# Mutational analysis of a minibinder against a Pseudomonas histidine phosphotransferase

The target is a histidine phosphotransferase from Pseudomonas, a type of protein that relays phosphoryl groups in bacterial signalling. The site is a largely helical surface where nonpolar side chains lie among polar and basic ones.

Target sequence: MKDELSTQQPMENLFDSRSLKSITGGEPTALRRLLDTLLASSRSDRARLLHLLEHNDLQGLAELAHRIKGAARVVGSTVLVESCVLLEEACSSQRHSAEQVTEYALSLSRKVEMFESNVVAELARLPKS

Starting binder sequence: DDEEEFVRKYRGNEDDVRSVLEFFKDVARVFEERGDPELLRIIRKYVRVFRRAYREAKRRGRR

Modelled complex:
């Protein structure tokens, strides 16, 4: 039973700016613009996630989870990746219940919100453009 | 080359490559609409290498 602890508590890693800095060549202005885009996209994704859940659109949820997973991989967030995988699998498998889909979607929404807070904090640390 | 080094981490996994490709495509769309040509050029390099990796992964995965 103790082995279950390593699978329950993935290391929290909601944001690693090093990947984004590599993509933008370390330019603060370019990094700021990329972070602004991520913030806006995340807010839109959260709204759409809840909308799709409300309408029981399992295919839409799986597609959105897959898209969020891509962003999560780029920013180095294992927590978000795992949350996306759980929701995506639940929406694609007939073995999961509607309650599990709801649980995973709401969990993902909360983690995306936490990611947004981390992005806001990083933006506050960048030089003004 | 930064783009090739970045894609190496995901190359060979169709689901991973597809998800990251969609991220870069979304970002490119935003920068195109907002008129940020410098960053758009950079992001399009990532779209190009991930699109190629995706096609390669699809061919192997269909076996």
């Amino acid at each position: 039973m103790k082995d279950e602890l390593s699978t329950q508590q993935p290391m929290e890693n909601l944001f690693d700016s090093r990947s984004l800095k590599s993509i933008t060549g370390g330019e603060p202005t370019a990094l700021r613009r990329l972070l602004d885009t991520l913030l806006a996209s995340s807010r839109s994704d959260r709204a759409r996630l809840l909308h799709l859940l409300e309408h029981n659109d399992l295919q839409g949820l799986a597609e959105l989870a897959h898209r969020i997973k891509g962003a999560a991989r780029v920013v180095g967030s294992t927590v978000l990746v795992e949350s996306c995988v759980l929701l995506e699998e639940a929406c694609s498998s007939q073995r999961h219940s509607a309650e599990q889909v709801t649980e995973y979607a709401l969990s993902l929404s909360r983690k995306v919100e936490m990611f947004e807070s981390n992005v806001v904090a990083e933006l506050a640390r960048l030089p003004k453009s | 080359d930064d783009e090739e080094e970045f894609v190496r981490k995901y190359r060979g996994n169709e689901d991973d490559v597809r998800s990251v490709l969609e991220f870069f495509k979304d970002v490119a769309r935003v920068f195109e609409e907002r008129g940020d040509p410098e960053l758009l050029r950079i992001i399009r390099k990532y779209v190009r290498v991930f699109r190629r990796a995706y096609r390669e992964a699809k061919r192997r995965g269909r076996r």

The binder has 63 residues and three helices. Its second helix supplies most of the interface, reaching from the target's His66, Lys69 and Arg73, past Val74, to Leu34 and Thr37. All complexes described here are computer models, and the outcomes drawn from them are predictions, not measurements. Each variant is built on the best design so far and compared with it.

## S19H

S19H, in the binder's second helix, underperforms the starting design in silico. Ser19 lies against the target's His66 and Lys69, and its backbone hydrogen-bonds to His66. Histidine keeps these neighbours but loses the bond, and the binder's Asp15 loses its salt bridge to Lys69. The larger side chain may crowd this polar patch. Ser19 stays.

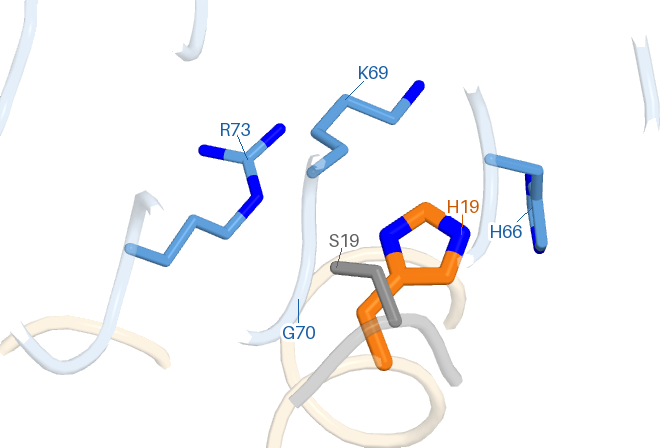
S19H, with the old side chain in gray, the new one in orange and target residues His66, Lys69, Gly70 and Arg73 in blue. Only one of the repeated predictions is pictured each time, with dashes for its possible hydrogen bonds; the text goes by what most predictions agree on, which may be fewer bonds.

## F24R

With F24R, the binder underperforms in silico by a wide margin. Phe24, in the second helix, rests against the target's Ile23 and Val74, whereas the arginine variant cannot be placed reliably on the target. A charged group is probably a poor partner for these aliphatic side chains, and Phe24 is kept.

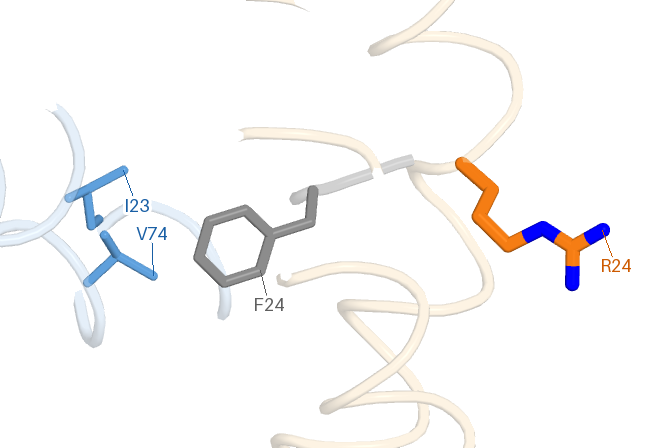
F24R superimposed on the earlier design's pose, beside target residues Ile23 and Val74.

## R18K

The R18K variant is on a par with the starting design in silico. Arg18, in the binder's second helix, both touches the target's His66 and hydrogen-bonds to it. Lysine preserves the contact and the positive charge without the bond, which suggests that the bond contributes little. The mutation is not adopted.

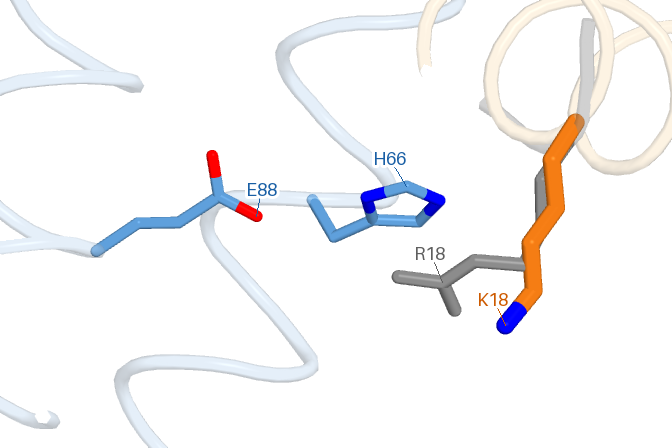
R18K with target residues His66 and Glu88.

## F23I

In silico, F23I underperforms the starting design. The Phe23 ring projects from the binder's second helix over the target's Leu38, Gly70, Ala71 and Val74. Isoleucine picks up Arg67 but no longer reaches Leu38, and the binder's Val20 loses contact with Val74. A broad ring probably covers the space left by the target's small glycine and alanine better than a branched chain does. Phe23 remains.

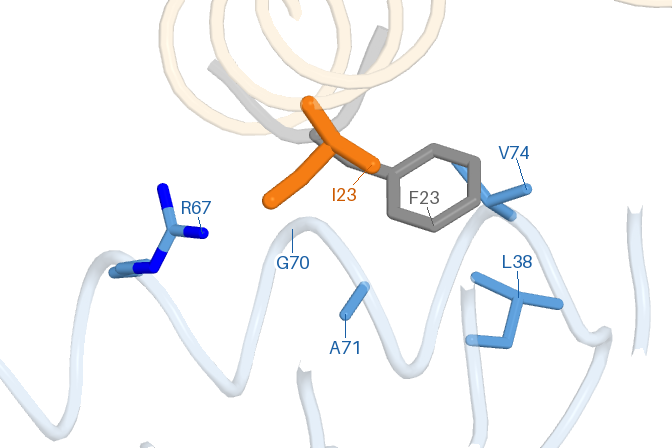
F23I with target residues Leu38, Arg67, Gly70, Ala71 and Val74.

## V20L and D36R

Together, V20L and D36R greatly underperform in silico, and the model settles on no dependable binding arrangement. Originally, Val20 in the binder's second helix contacts the target's Arg73 and Val74, while Asp36 in the following loop forms a salt bridge with the target's Arg33. Leucine may be too bulky, or the charge reversal may repel Arg33, but the effects cannot be separated. Neither mutation is kept.

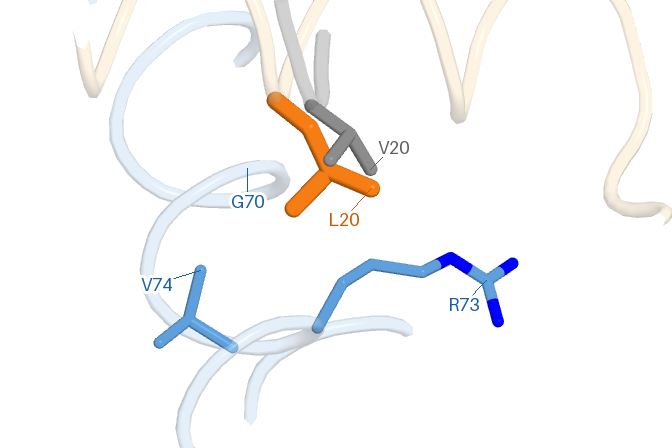
V20L with target residues Gly70, Arg73 and Val74.

## V27F

V27F outperforms the starting design in silico. Val27, in the binder's second helix, only grazes the target's Leu34 and Thr37, but phenylalanine sits against Leu34, Thr37, Leu38 and Ser41. The ring appears to fill space that valine leaves open. Nearby, the binder's Arg34 gains a hydrogen bond to Thr37, and its Glu38 gains a salt bridge with the target's Arg33. This variant becomes the best design so far.

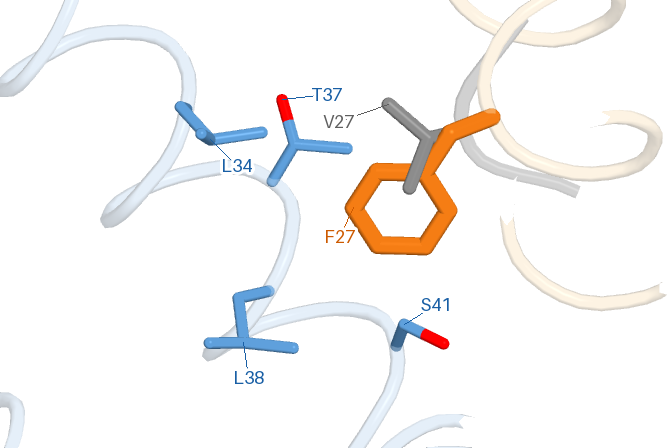
V27F with target residues Leu34, Thr37, Leu38 and Ser41.

## S19A

S19A leaves performance essentially unchanged in silico. In the V27F design, the binder's Ser19 touches the target's His66 and hydrogen-bonds to Arg73. Alanine retains only the His66 contact, while the binder's Asp15 trades a salt bridge with Arg73 for a hydrogen bond to His66. The serine hydroxyl seems dispensable, although with no gain from its removal Ser19 stays.

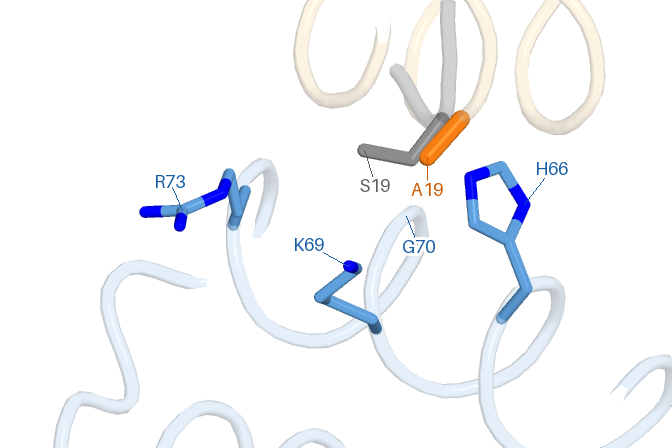
S19A with target residues His66, Lys69, Gly70 and Arg73.

## E38D and Y46F

The variant carrying E38D and Y46F, both in the binder's third helix, underperforms in silico. Glu38 forms a salt bridge with the target's Arg33 despite lying near the target's Glu27, whereas the shorter aspartate makes no lasting contact. Binder position 46 touches the target's Ile23 with either ring. The lost salt bridge is the more visible explanation, but removing the tyrosine hydroxyl could also contribute. Both mutations are dropped.

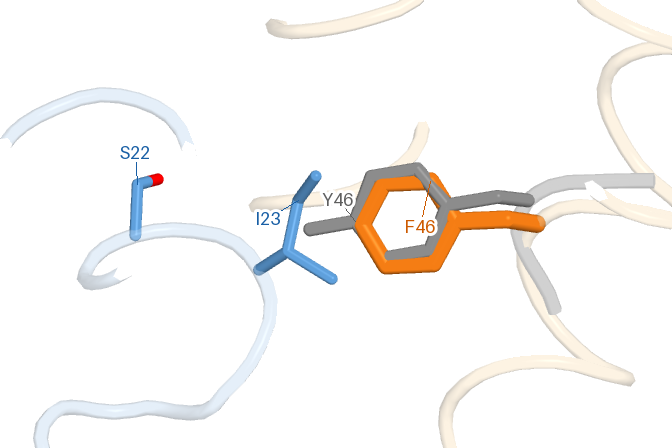
Y46F with target residues Ser22 and Ile23.

## D15P

D15P underperforms the best design so far in silico. Asp15, early in the binder's second helix, forms salt bridges with the target's Lys69 and Arg73, although the target's acidic Glu88 is close. Proline merely brushes the target's His66, and the binder's Arg18 loses its hydrogen bond to that residue. Loss of the charge, proline's constraint on the backbone, or both may be responsible. Asp15 is retained.

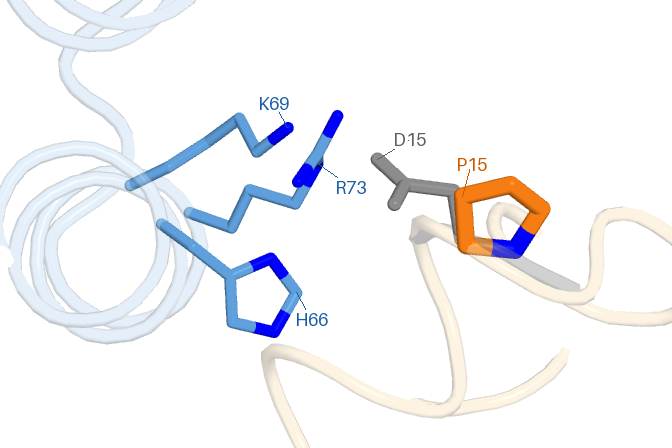
D15P with target residues His66, Lys69 and Arg73.

## D26W

In silico, D26W roughly matches the best design so far. Asp26, in the binder's second helix, forms a salt bridge with the target's Arg67, and tryptophan instead leans on Arg67 and Ser41. The binder's Val20 gains contact with the target's Gly70, but its Phe27 and Phe31 part from the target's Ser41 and Leu34, respectively. Gains and losses may cancel, and the mutation is not carried forward.

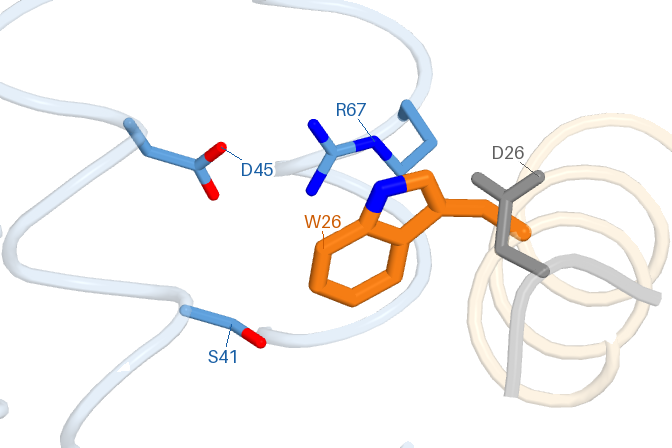
D26W with target residues Ser41, Asp45 and Arg67.

## R34S and I43L

Combining R34S with I43L gives a variant that underperforms in silico. In the binder's second helix, Arg34 hydrogen-bonds to the target's Thr37, whereas serine only skims the target's Arg33. In the third helix, leucine loses the faint contact between Ile43 and the target's Ile23.

The binder's Phe31 gains contact with Arg33, but its Phe23 leaves the target's Leu38, and its Asp15 and Glu38 lose their salt bridges to the target's Arg73 and Arg33. These scattered changes cannot be assigned to either mutation, and neither is kept.

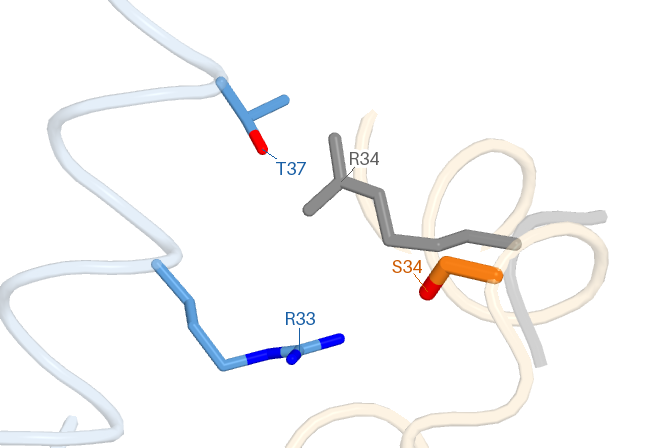
R34S with target residues Arg33 and Thr37.

## S19H in the V27F design

Introduced into the V27F design, S19H again underperforms in silico. Histidine exchanges serine's hydrogen bond to the target's Arg73 for one to His66, and also touches Lys69. However, the binder's Asp15 loses its salt bridges with Lys69 and Arg73, and its Phe6 separates from the target's Val74. Both histidine variants break the pairing with Lys69 while the tolerated alanine preserves it, which points to a size limit at binder position 19. Serine is retained.

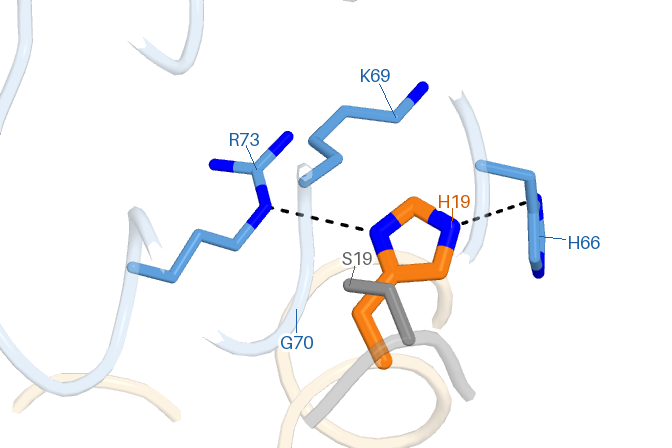
S19H beside target residues His66, Lys69, Gly70 and Arg73.

## Y10D and F24M

The pair Y10D and F24M underperforms severely in silico. Tyr10, in the binder's first helix, lies along the target's Arg73 and hydrogen-bonds to its backbone. Aspartate makes a backbone hydrogen bond and a salt bridge with Arg73, but the binder's Asp15 and Ser19 lose their bonds to that arginine, with Asp15 gaining one to the target's His66.

At binder position 24, methionine keeps the target's Val74 and loses Ile23. Competition for Arg73 and reduced nonpolar coverage are both plausible causes. Both mutations are discarded.

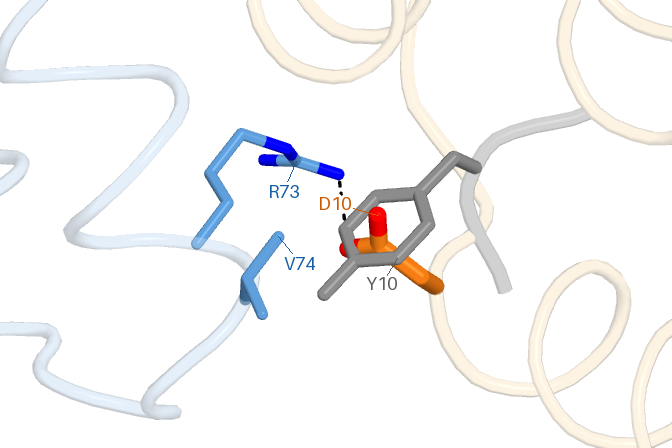
Y10D with target residues Arg73 and Val74.

## V30Q

V30Q makes no appreciable difference in silico. Valine and glutamine both contact the target's Thr37 from the binder's second helix, so this position appears to accept a longer, polar side chain without benefiting from it. Val30 stays.

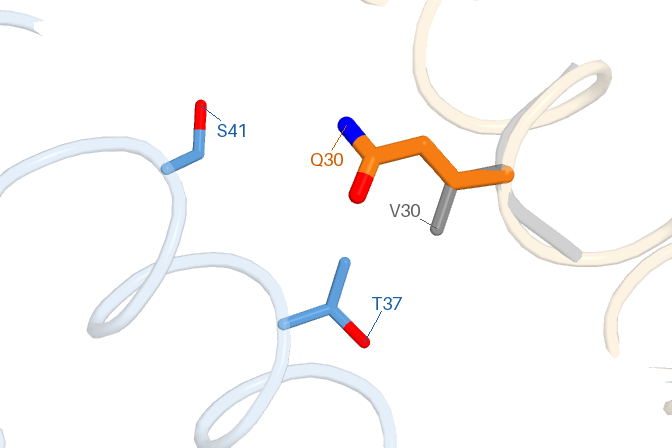
V30Q with target residues Thr37 and Ser41.

## L39H

The L39H variant greatly underperforms in silico. Leu39, in the binder's third helix, touches the target's Arg33, and histidine touches both Arg33 and Ala30. Yet the binder's Phe31 loses contact with the target's Thr37, and its Glu38 loses the salt bridge to Arg33. A polar ring may disturb packing that leucine supports, although the contacts only partly explain so large a drop. Leu39 is kept.

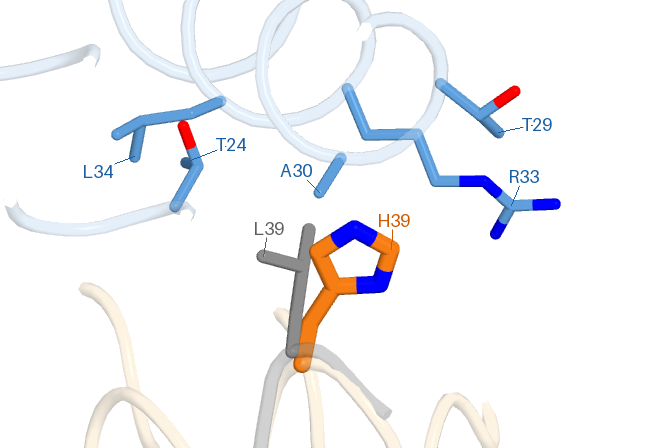
L39H with target residues Thr24, Thr29, Ala30, Arg33 and Leu34.

## D1S and D26R

With D1S and D26R, the binder outperforms the best design so far in silico. Its first residue has no persistent contact with the target as either aspartate or serine. At binder position 26, arginine gives up the salt bridge to the target's Arg67 and lies against that residue, bringing like charges together.

The contacts do not explain the gain. Arginines can stack, and both mutations remove negative charge from the binder, but neither is tested alone. Both are carried forward with V27F.

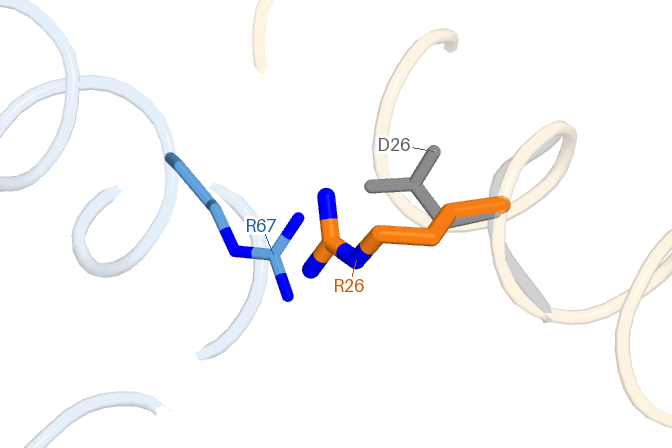
D26R with target residue Arg67.

## Y10L and F24Y

In silico, Y10L with F24Y underperforms the best design so far. Leucine at binder position 10 scarcely reaches the target's Arg73 and loses tyrosine's hydrogen bond to its backbone. The binder's Ser19 also loses its bond to Arg73, although Phe6 of the binder gains contact there. Tyr24 keeps phenylalanine's contacts with the target's Ile23 and Val74 but brings a hydroxyl to a nonpolar patch. Either mutation could be costly, and neither is adopted.

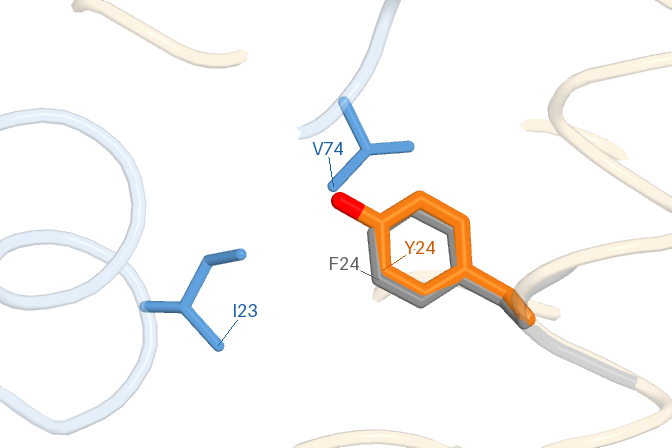
F24Y with target residues Ile23 and Val74.

## E3P

E3P performs about as well in silico as the best design so far. Neither glutamate nor proline at binder position 3 engages the target consistently. Proline is often tolerated at the start of a helix, which may explain the neutral result in this first helix. Glu3 is retained.

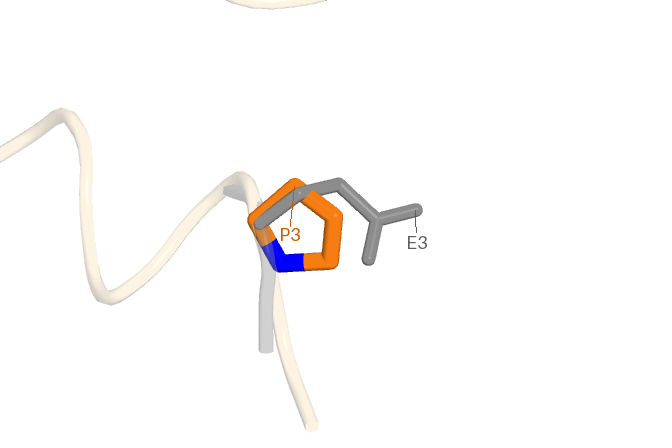
E3P, with no target residue near enough to be shown.

## The design carrying D1S, D26R and V27F

The best design overall carries D1S, D26R and V27F. It far outperforms the starting design in silico, and its interface is predicted with confidence.

Final binder sequence: SDEEEFVRKYRGNEDDVRSVLEFFKRFARVFEERGDPELLRIIRKYVRVFRRAYREAKRRGRR

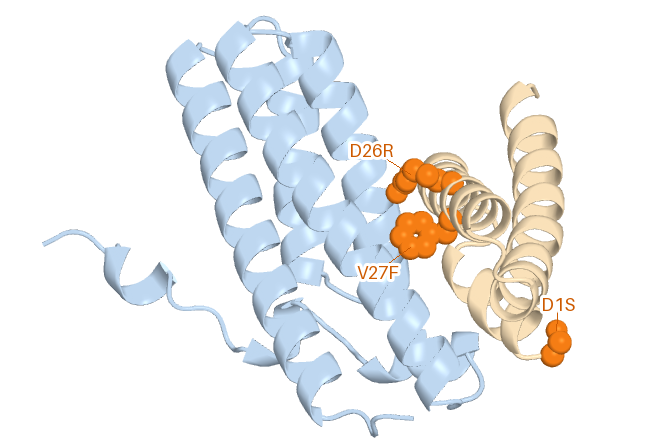
The final complex, with the target in pale blue, the binder in pale orange and the side chains changed by D1S, D26R and V27F as orange spheres.

## What the predictions favor at this site

The predictions favor an aromatic face on the binder's second helix. Phe23 covers the target's Leu38, Ala71 and Val74, Phe24 meets its Ile23 and Val74, and Phe27 spans its Leu34, Thr37, Leu38 and Ser41. Enlarging binder position 27 from valine to phenylalanine is the only gain traced to a single mutation. Isoleucine at 23 is disfavored, and arginine at 24 strongly so. In the third helix, leucine at 39 is much preferred to histidine.

Around this core, the models favor acidic partners for the target's Lys69, Arg73 and Arg33, supplied by the binder's Asp15, Asp16, Asp36 and Glu38. Of these, only Asp15 is mutated alone, and proline there is best avoided. Binder position 19 does best with a small side chain such as serine or alanine. Keeping the binder's Tyr10, Val20 and Arg34 is prudent, although that evidence comes from paired mutations.

Binder positions 3, 18 and 30 tolerate the substitutions tried, and position 26 accommodates aspartate, tryptophan or, alongside D1S, arginine. Charge pairing alone is therefore an unreliable guide to predicted binding. The predictions favor filling the target's nonpolar surface while leaving the polar contacts around its Lys69 and Arg33 intact.